A tryptophan is the landmark of this site on bacterial adenylyl-sulfate kinase. Its broad ring sits on a helix, among leucines, valines and a scattering of charged side chains. Our binder is a helical minibinder of 65 residues. Every structure here, and every gain, loss or tie, is a computational estimate and not a measurement.

The target: MIIWLIGLSGAGKSTVGRIVAERLRQNCRNLVYLDGDDLREVWGDSPGHTIEGRALNAQRISHLCHLLDSQGIHAVTAILSIFPEWQAWNRAYFSRYFEIYFDVPLETVEARDPKGIYAAARAGREKNVVGIDIPFTPPLNADLILQPPEVLEPVDAIANRILDALPSLEMAE

The starting design: QTKFERLKQLLEVLKQILERYGDSDDEKNPEPYQDLRDMIAKLEKVIVRFERKRRRRRRRRRRRR

The two are predicted to dock like this:
Amino acid sequence: MIIWLIGLSGAGKSTVGRIVAERLRQNCRNLVYLDGDDLREVWGDSPGHTIEGRALNAQRISHLCHLLDSQGIHAVTAILSIFPEWQAWNRAYFSRYFEIYFDVPLETVEARDPKGIYAAARAGREKNVVGIDIPFTPPLNADLILQPPEVLEPVDAIANRILDALPSLEMAE
Amino acid sequence: QTKFERLKQLLEVLKQILERYGDSDDEKNPEPYQDLRDMIAKLEKVIVRFERKRRRRRRRRRRRR
Repeated sequence: MIIWLIGLSGAGKSTVGRIVAERLRQNCRNLVYLDGDDLREVWGDSPGHTIEGRALNAQRISHLCHLLDSQGIHAVTAILSIFPEWQAWNRAYFSRYFEIYFDVPLETVEARDPKGIYAAARAGREKNVVGIDIPFTPPLNADLILQPPEVLEPVDAIANRILDALPSLEMAE
Repeated sequence: QTKFERLKQLLEVLKQILERYGDSDDEKNPEPYQDLRDMIAKLEKVIVRFERKRRRRRRRRRRRR
């Protein structure tokens, strides 16, 4: 099963995704955690965070997850996905796909701003920030939508909500 | 789990996949499978860089015996 966490930078998807992956691994060793920022570091190509660079990252993660899925390996992914075509591709090609949307308001992620990227974008010193100069497109068919107040709870509580909503990792068929 | 540990785990998984299908023609498989060897090589380089940084920090902290 491929578990896909979508949300703006600062939404908490990576922190929660790591917790979810760690808890699932207690009963399933055949599971990996994938983070878009970690994978950009591995690839070492740095086209920046342009739409083109983000599309390449989305493609790379989707193709990697397809390989893992074909080998019976589970994944938890944390990515800012703005590409409906890749979301639809994931749903068509993965054996099981569970998509979670972290619906955190833009003003909330701006107030958090853990990397300072929103403040820099508002001041004109940073470009290609989703929610500022690149539109954010919410996923159309997320299996779970986390909205305020639930999406603003402590990370362990959010992780528990996700774990409770997930199908069993065991294959039904 | 640290970033280093996550990347090591991913490397181990990808190496196991490559070993299972090492006899197959990677060019006949889907595009991610074609990139598998490249990704393994890139992960190995990143992990070597992490190990070098850890060794240098440990040596700077140690007093000579």

The binder presents its first and third helices to the target. Each round alters the working design, the best so far. Swaps always refer to the binder, and the residues they touch belong to the target.

Round 1 makes L7M, Q9G, L14M and L36F. Binder Leu7 grazes target Asp38 and Val42, Gln9 hydrogen-bonds to the Leu31 backbone, Leu14 grazes Leu64 and Leu68, and Leu36 rests on Leu67. Predicted binding gets far worse. No reliable pose emerges, so we have no new contacts to inspect. Glycine may both forfeit the hydrogen bond and loosen the helix.

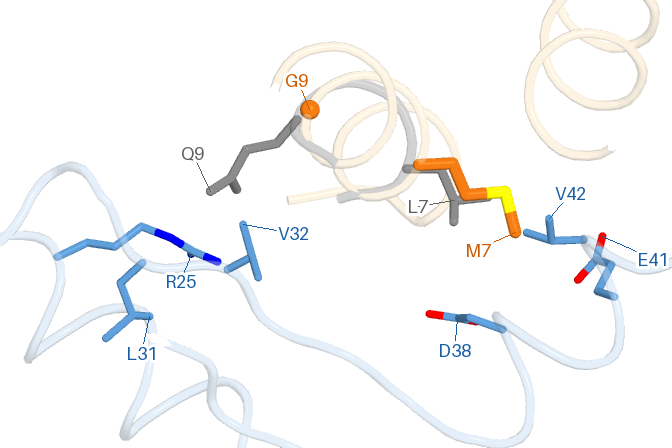
L7M and Q9G near target Leu31, Asp38 and Val42, with old side chains gray, new ones orange and target residues blue. The close-ups each come from a single predicted structure, whose polar contacts are dashed; the text follows the consensus of the predictions, so the two can differ.

Round 2 tries V13M, L14N, Y21L and P32K. Binder Val13 lies against target Val32 and Ile73, while Leu14 skims Leu64 and Leu68, Tyr21 skims Gln71, and Pro32 skims His63 and Leu67. The variant is predicted to fall far short of the working design, and its placement is uncertain. Polar asparagine plausibly suits the target's leucines poorly.

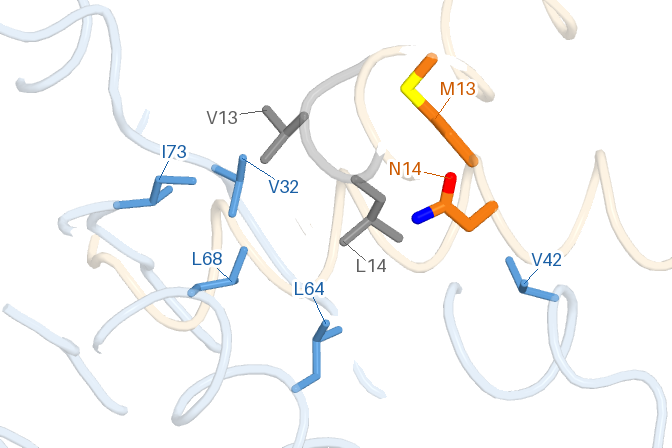
V13M and L14N overlaid on the earlier pose, near target Val32, Leu64, Leu68 and Ile73.

Round 3 combines L10V, R20N, P32E and K42Y. Binder Leu10 contacts target Leu34, Arg20 hydrogen-bonds to Gln71, Pro32 brushes His63 and Leu67, and Lys42 lies across Val42 and Trp43. The model says binding likely diminishes sharply, and offers no dependable pose. The shorter valine and asparagine may fail to reach their partners.

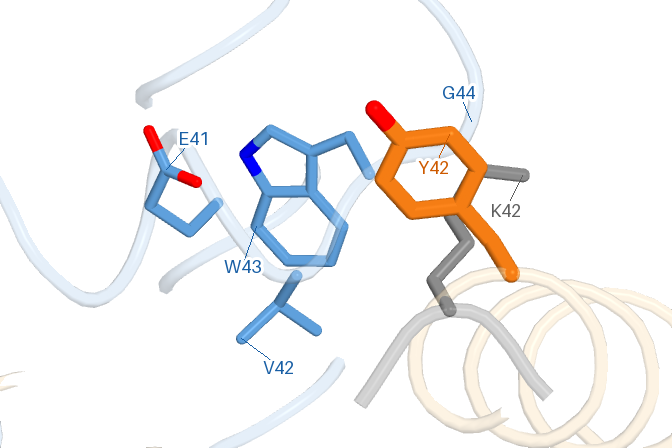
K42Y beside target Val42 and Trp43.

Round 4 brings R6D, L10F, E31S and M39I. Binder Arg6 forms a salt bridge with target Asp38 and leans on Tyr33, though it lies near the positive Arg18. Leu10 meets Leu34, Glu31 grazes His63, and Met39 meets Trp43 and Leu64. The computed verdict is strongly destabilizing for binding, with no settled pose. Aspartate facing Asp38 could turn attraction into repulsion.

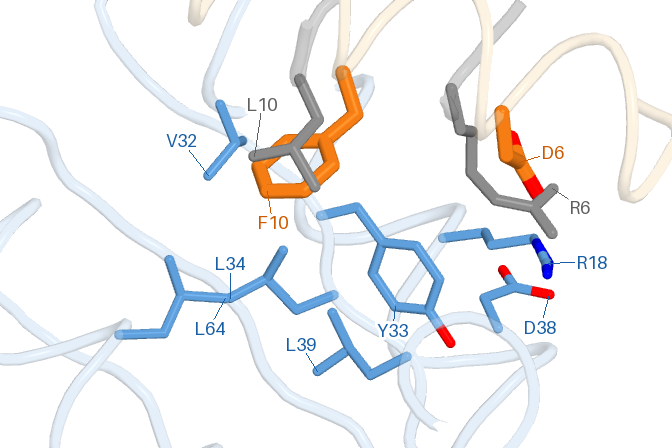
R6D and L10F near target Arg18, Tyr33, Leu34 and Asp38.

Round 5 pairs R6M with E31Q, at the binder arginine that bridges to target Asp38 and the glutamate that grazes His63. The predicted effect is highly unfavorable, and the pose is unresolved. Methionine keeps a long side chain but has no charge. Since the other swap is mild and peripheral, the missing salt bridge is the likelier cause.

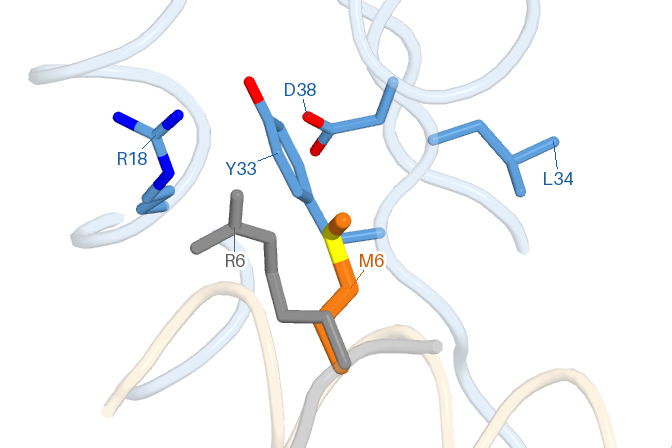
R6M among target Arg18, Tyr33 and Asp38.

Round 6 makes K3F and L7Q. Binder Lys3 forms salt bridges with target Asp38 and Glu41, and Leu7 lightly touches Asp38 and Val42. Predicted affinity is far lower, with no trustworthy pose. The chemistry looks backwards: a nonpolar ring is offered to acids, and a polar amide to valine.

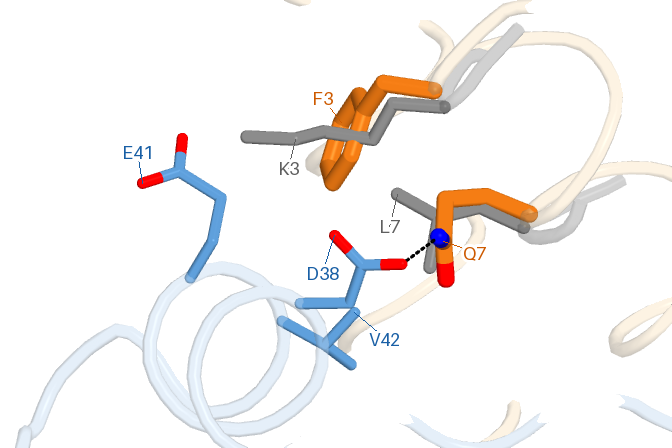
K3F and L7Q facing target Asp38, Glu41 and Val42.

Round 7 tests L7I, Q9W, L10Y and P32W. Binder Leu7 and Pro32 only skim the target, whereas Gln9 bonds to its Leu31 backbone and Leu10 rests on its Leu34. With this set, modelled binding gets much worse, and the binder finds no clear position. So many large rings may crowd the interface.

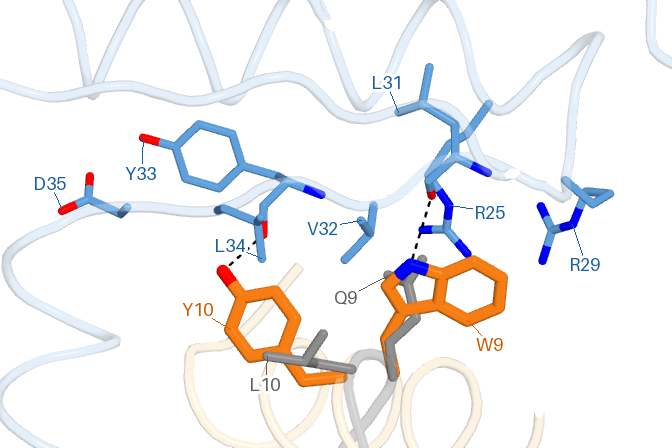
Q9W and L10Y along target Leu31, Val32, Tyr33 and Leu34.

Round 8 introduces Y21A, E31Q, L43K and F50Q. Binder Leu43 sits against target Val42, while Tyr21, Glu31 and Phe50 brush Gln71, His63 and Glu41 respectively. The variant is predicted to trail the working design badly, and lacks a credible pose. Putting charged lysine against a valine is one possible cost.

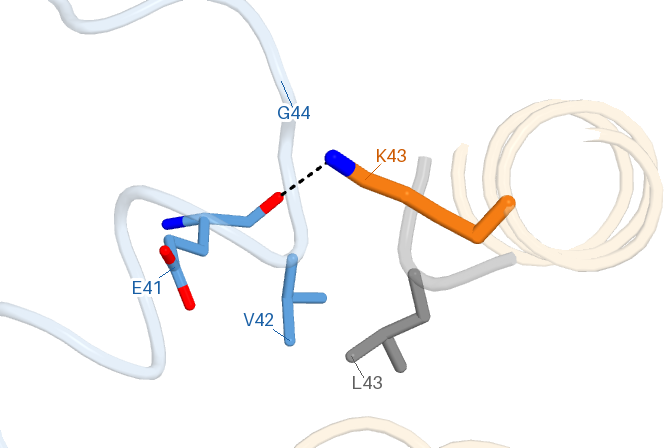
L43K near target Glu41 and Val42.

Round 9 makes L7F, V13I, K53R and R54N. Binder Leu7 grazes target Asp38 and Val42, Val13 contacts Val32 and Ile73, and Lys53 and Arg54 have no lasting partner. According to the model, binding likely improves, and this becomes the working design. Phe7 now presses against Asp38 and Val42. Ile13 keeps Ile73 but not Val32, and positions 53 and 54 stay unengaged. Binder Ile17 also loses target Ile73, and Met39 loses Leu64. The ring may fill space that leucine leaves open, though no swap is tested alone.

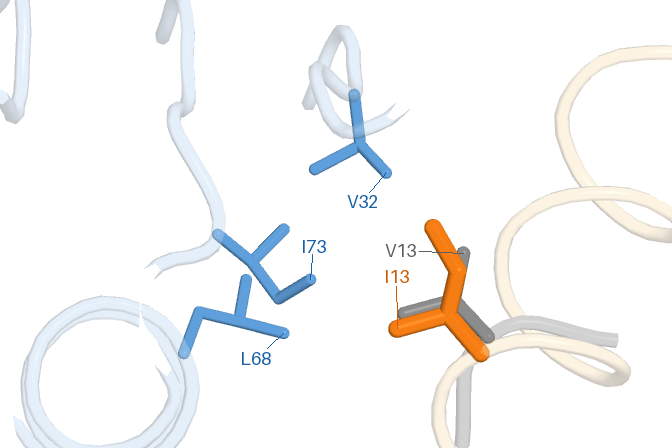
V13I near target Val32, Leu68 and Ile73.

Round 10 tries L10M and Y21S. Binder Leu10 rests on target Leu34, and in this working design Tyr21 rests on Leu67. The computed verdict is destabilizing for binding. Met10 meets Leu39 instead, and Ser21 holds nothing steadily. Binder Phe7 gains target Glu41, but Arg20 loses its hydrogen bond to Gln71. Removing the tyrosine ring may loosen this end of the interface.

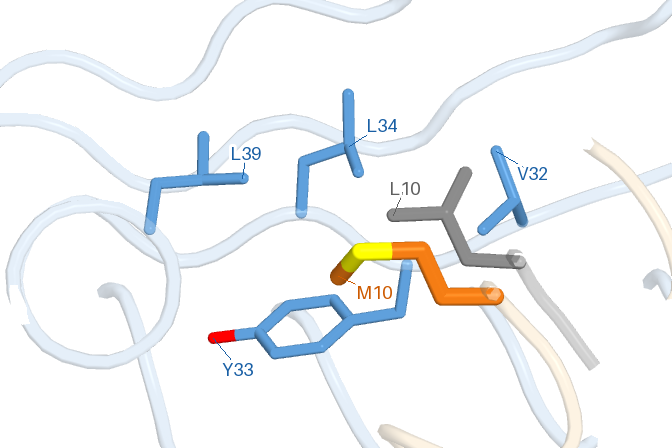
L10M near target Leu34 and Leu39.

Round 11 combines F7R, L10G, I13F and I17A along the first helix. Binder Phe7 covers target Asp38 and Val42, Leu10 meets Leu34, Ile13 meets Ile73, and Ile17 meets Gln71. The effect is predicted to be very unfavorable, and no firm pose results. Glycine and alanine probably strip away much of the helix's nonpolar face.

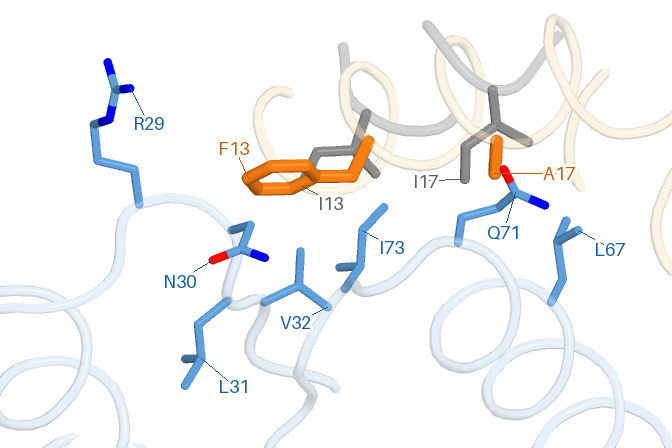
I13F and I17A near target Val32, Leu67, Gln71 and Ile73.

Round 12 makes I13K and L14F. Binder Ile13 contacts target Ile73, and Leu14 just reaches Leu64 and Leu68. Predicted affinity is similar, so the working design stays. Lys13 lies along Val32 and Ile73 and hydrogen-bonds to Asn30, showing how lysine's carbon chain can serve as a nonpolar surface. Phe14 settles onto Leu64 and Leu68. Binder Phe7, Leu10 and Ile17 gain contacts too, but Lys3 loses its packing and salt bridge with target Asp38. Gains and losses may cancel.

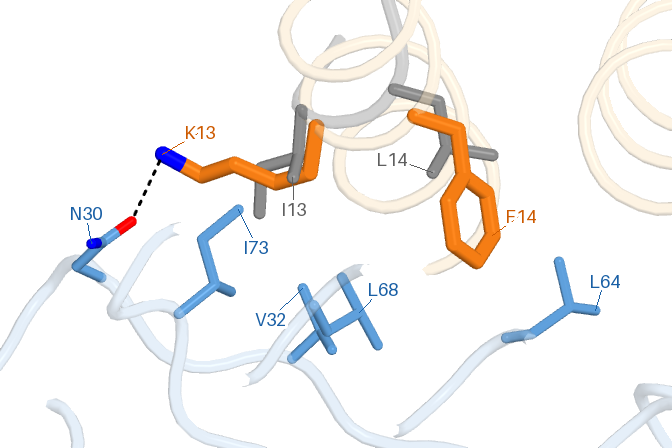
I13K and L14F near target Asn30, Val32, Leu64, Leu68 and Ile73.

Round 13 brings Q1W, R6I, Q9F and L14M. Binder Gln1 skims target Glu22 and Arg25, Arg6 bridges to Asp38, Gln9 bonds to the Leu31 backbone, and Leu14 skims Leu64 and Leu68. Here predicted binding drops steeply, leaving the pose in doubt. Isoleucine and phenylalanine side chains cannot supply the polar links of positions 6 and 9, which may explain it.

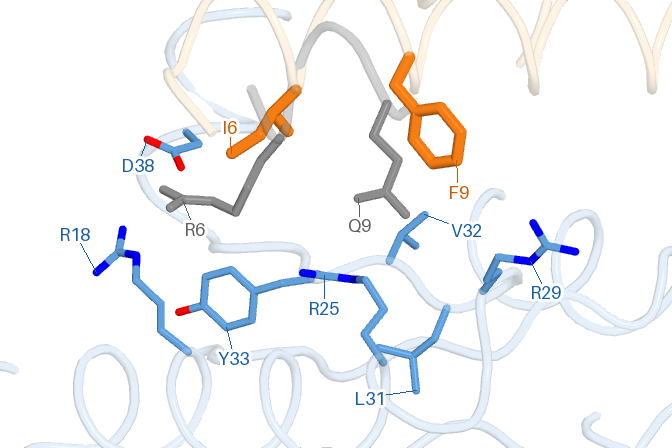
Q9F and R6I near target Arg25, Leu31, Tyr33 and Asp38.

Round 14 tests F7L, Q9L, Y21S and F50W. Binder Phe7 covers target Asp38 and Val42, Gln9 bonds to the Leu31 backbone, Tyr21 rests on Leu67, and Phe50 brushes Glu41. In the prediction, the variant greatly underperforms the working design. Leu7 keeps only Asp38, and Leu9 trades the hydrogen bond for contact with Arg25 and Val32. Ser21 and Trp50 have no stable partner, and binder Lys3 loses its bridge to target Asp38. The new nonpolar contact apparently cannot repay these losses.

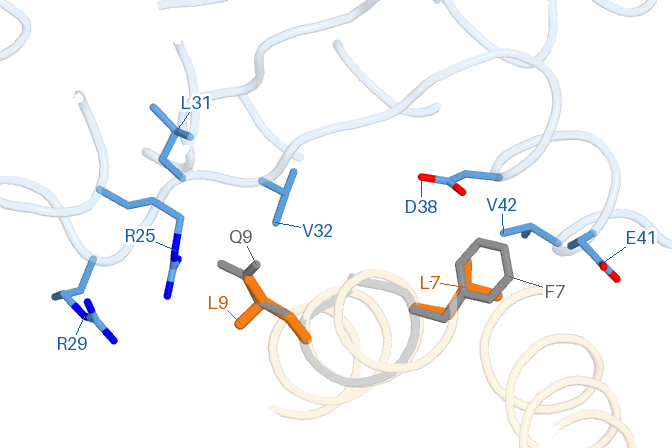
Q9L and F7L near target Arg25, Val32, Asp38 and Val42.

Round 15 makes R6P, L10H, I17T and L36N. Binder Arg6 pairs with target Asp38, while Leu10, Ile17 and Leu36 lie against Leu34, Gln71 and Leu67. The model expects much weaker binding and cannot place the binder reliably. Proline tends to break helices, and the other swaps make a greasy surface polar, so several causes are plausible.

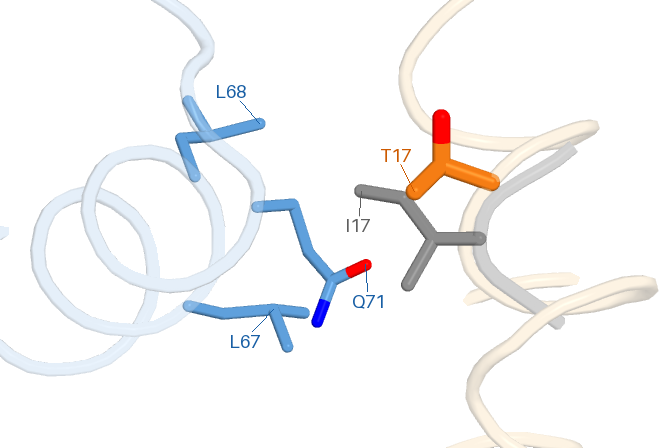
I17T overlaid on the earlier pose, near target Leu67, Leu68 and Gln71.

Round 16 tries R6L, F7L, R20S and L43I. Binder Arg6 and Arg20 make polar links to target Asp38 and Gln71, and Phe7 and Leu43 both touch Val42. The computed verdict is severely destabilizing for binding, with no convincing pose. Losing both arginines could release the first helix at both ends.

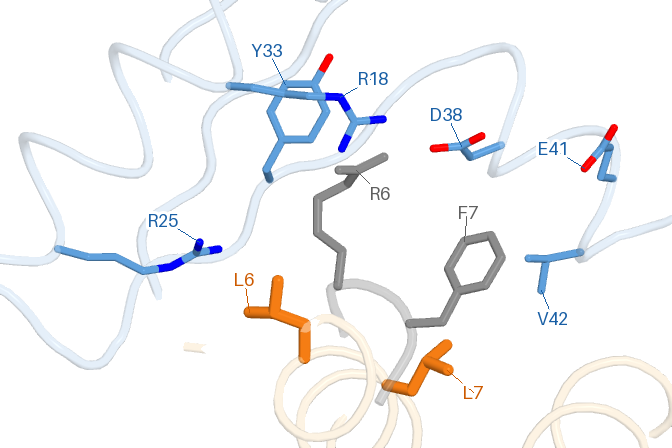
R6L and F7L near target Tyr33, Asp38 and Val42.

Round 17 combines Q9R, L36A, R52P and R58A. Binder Gln9 bonds to the backbone of target Leu31, Leu36 rests on Leu67, and Arg52 and Arg58 make no regular contact. The predicted effect is unfavorable. Arg9 bonds to the Arg29 backbone instead, Ala36 hardly reaches Leu67, and positions 52 and 58 remain unengaged. Binder Tyr33, Asp38 and Met39 gain target Leu67, Trp43 and Leu64 respectively, but Lys3 loses its bridge to target Asp38 and Ile13 loses Ile73. The smaller alanine and a proline within the helix may both contribute.

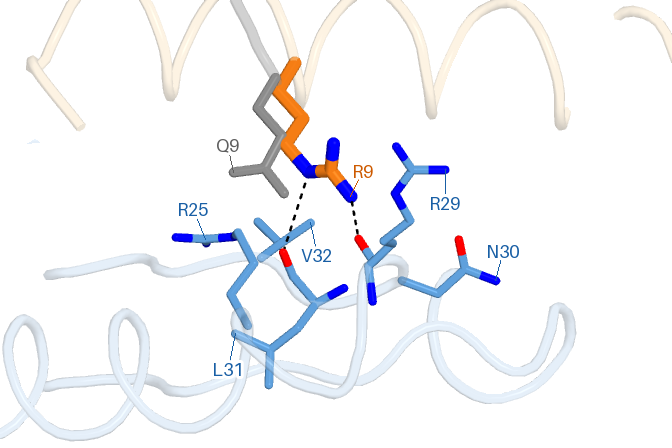
Q9R near target Arg25, Arg29 and Leu31.

Round 18 pairs K42I with L43M. Binder Lys42 spans target Val42 and Trp43, and binder Leu43 touches that same valine. Modelled affinity is much lower. Ile42 keeps only Trp43, Met43 keeps Val42, and the pose shifts. Binder Leu14 gains target Leu64 and Pro32 gains His63 and Leu67, but Arg6 leaves Tyr33 and the vicinity of Arg18, and Gln9 loses its bond to Leu31. Changes on the third helix seem able to unseat the first.

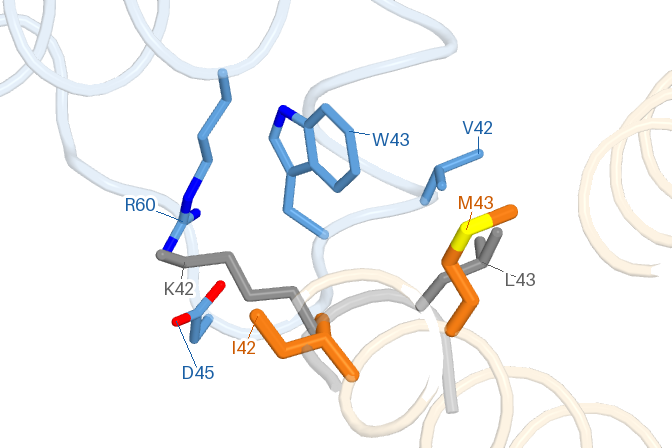
K42I and L43M near target Val42 and Trp43, with the old binder overlaid on the new pose.

Round 19 makes D26I and D35L. Neither binder aspartate, on the second and third helices respectively, has a steady target contact. With these swaps, predicted binding gets better, and the variant becomes the working design. Ile26 stays off the interface, but Leu35 nestles against target Trp43, His63 and Leu67, and binder Met39 regains Leu64. Replacing a charge with leucine beside this largely nonpolar patch is the likely reason, though D26I may contribute indirectly.

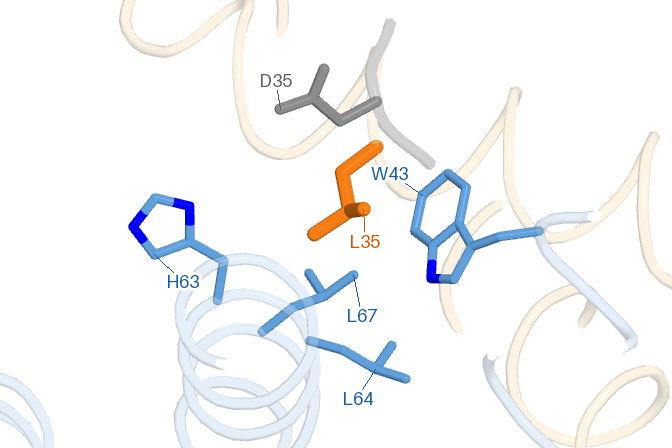
D35L among target Trp43, His63, Leu64 and Leu67.

This is the best design overall, carrying L7F, V13I, D26I, D35L, K53R and R54N. It is predicted to bind far better than the start, with a confidently modelled interface.

The final design: QTKFERFKQLLEILKQILERYGDSDIEKNPEPYQLLRDMIAKLEKVIVRFERRNRRRRRRRRRRR

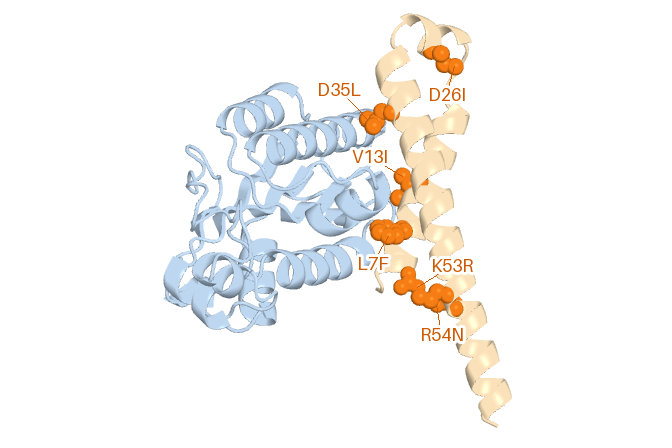
The whole final complex, with the target pale blue, the binder pale orange and side chains that differ from the start as orange spheres.

What does this target want? The predictions favor nonpolar side chains around its Trp43, Leu64 and Leu67, supplied by binder Leu35, Leu36 and Met39. Target Val42 is covered by an aromatic ring at binder position 7, by Leu43 and by the long chain of Lys42. Binder Leu10 and Ile13 cover target Leu34, Val32 and Ile73, and Ile17 rests on Gln71. Position 13 also tolerates lysine, at least alongside Phe14.

Around this core, the predictions favor positive charges at binder positions 3 and 6, facing target Glu41 and Asp38, and hydrogen bonds from binder Gln9 to the target's Leu31 backbone and from Arg20 to its Gln71. They disfavor variants that remove these polar links, shrink the nonpolar side chains, crowd positions 9 and 10 with rings, or put proline or glycine into the helices. Because swaps always come in groups, these preferences are inferences about each position.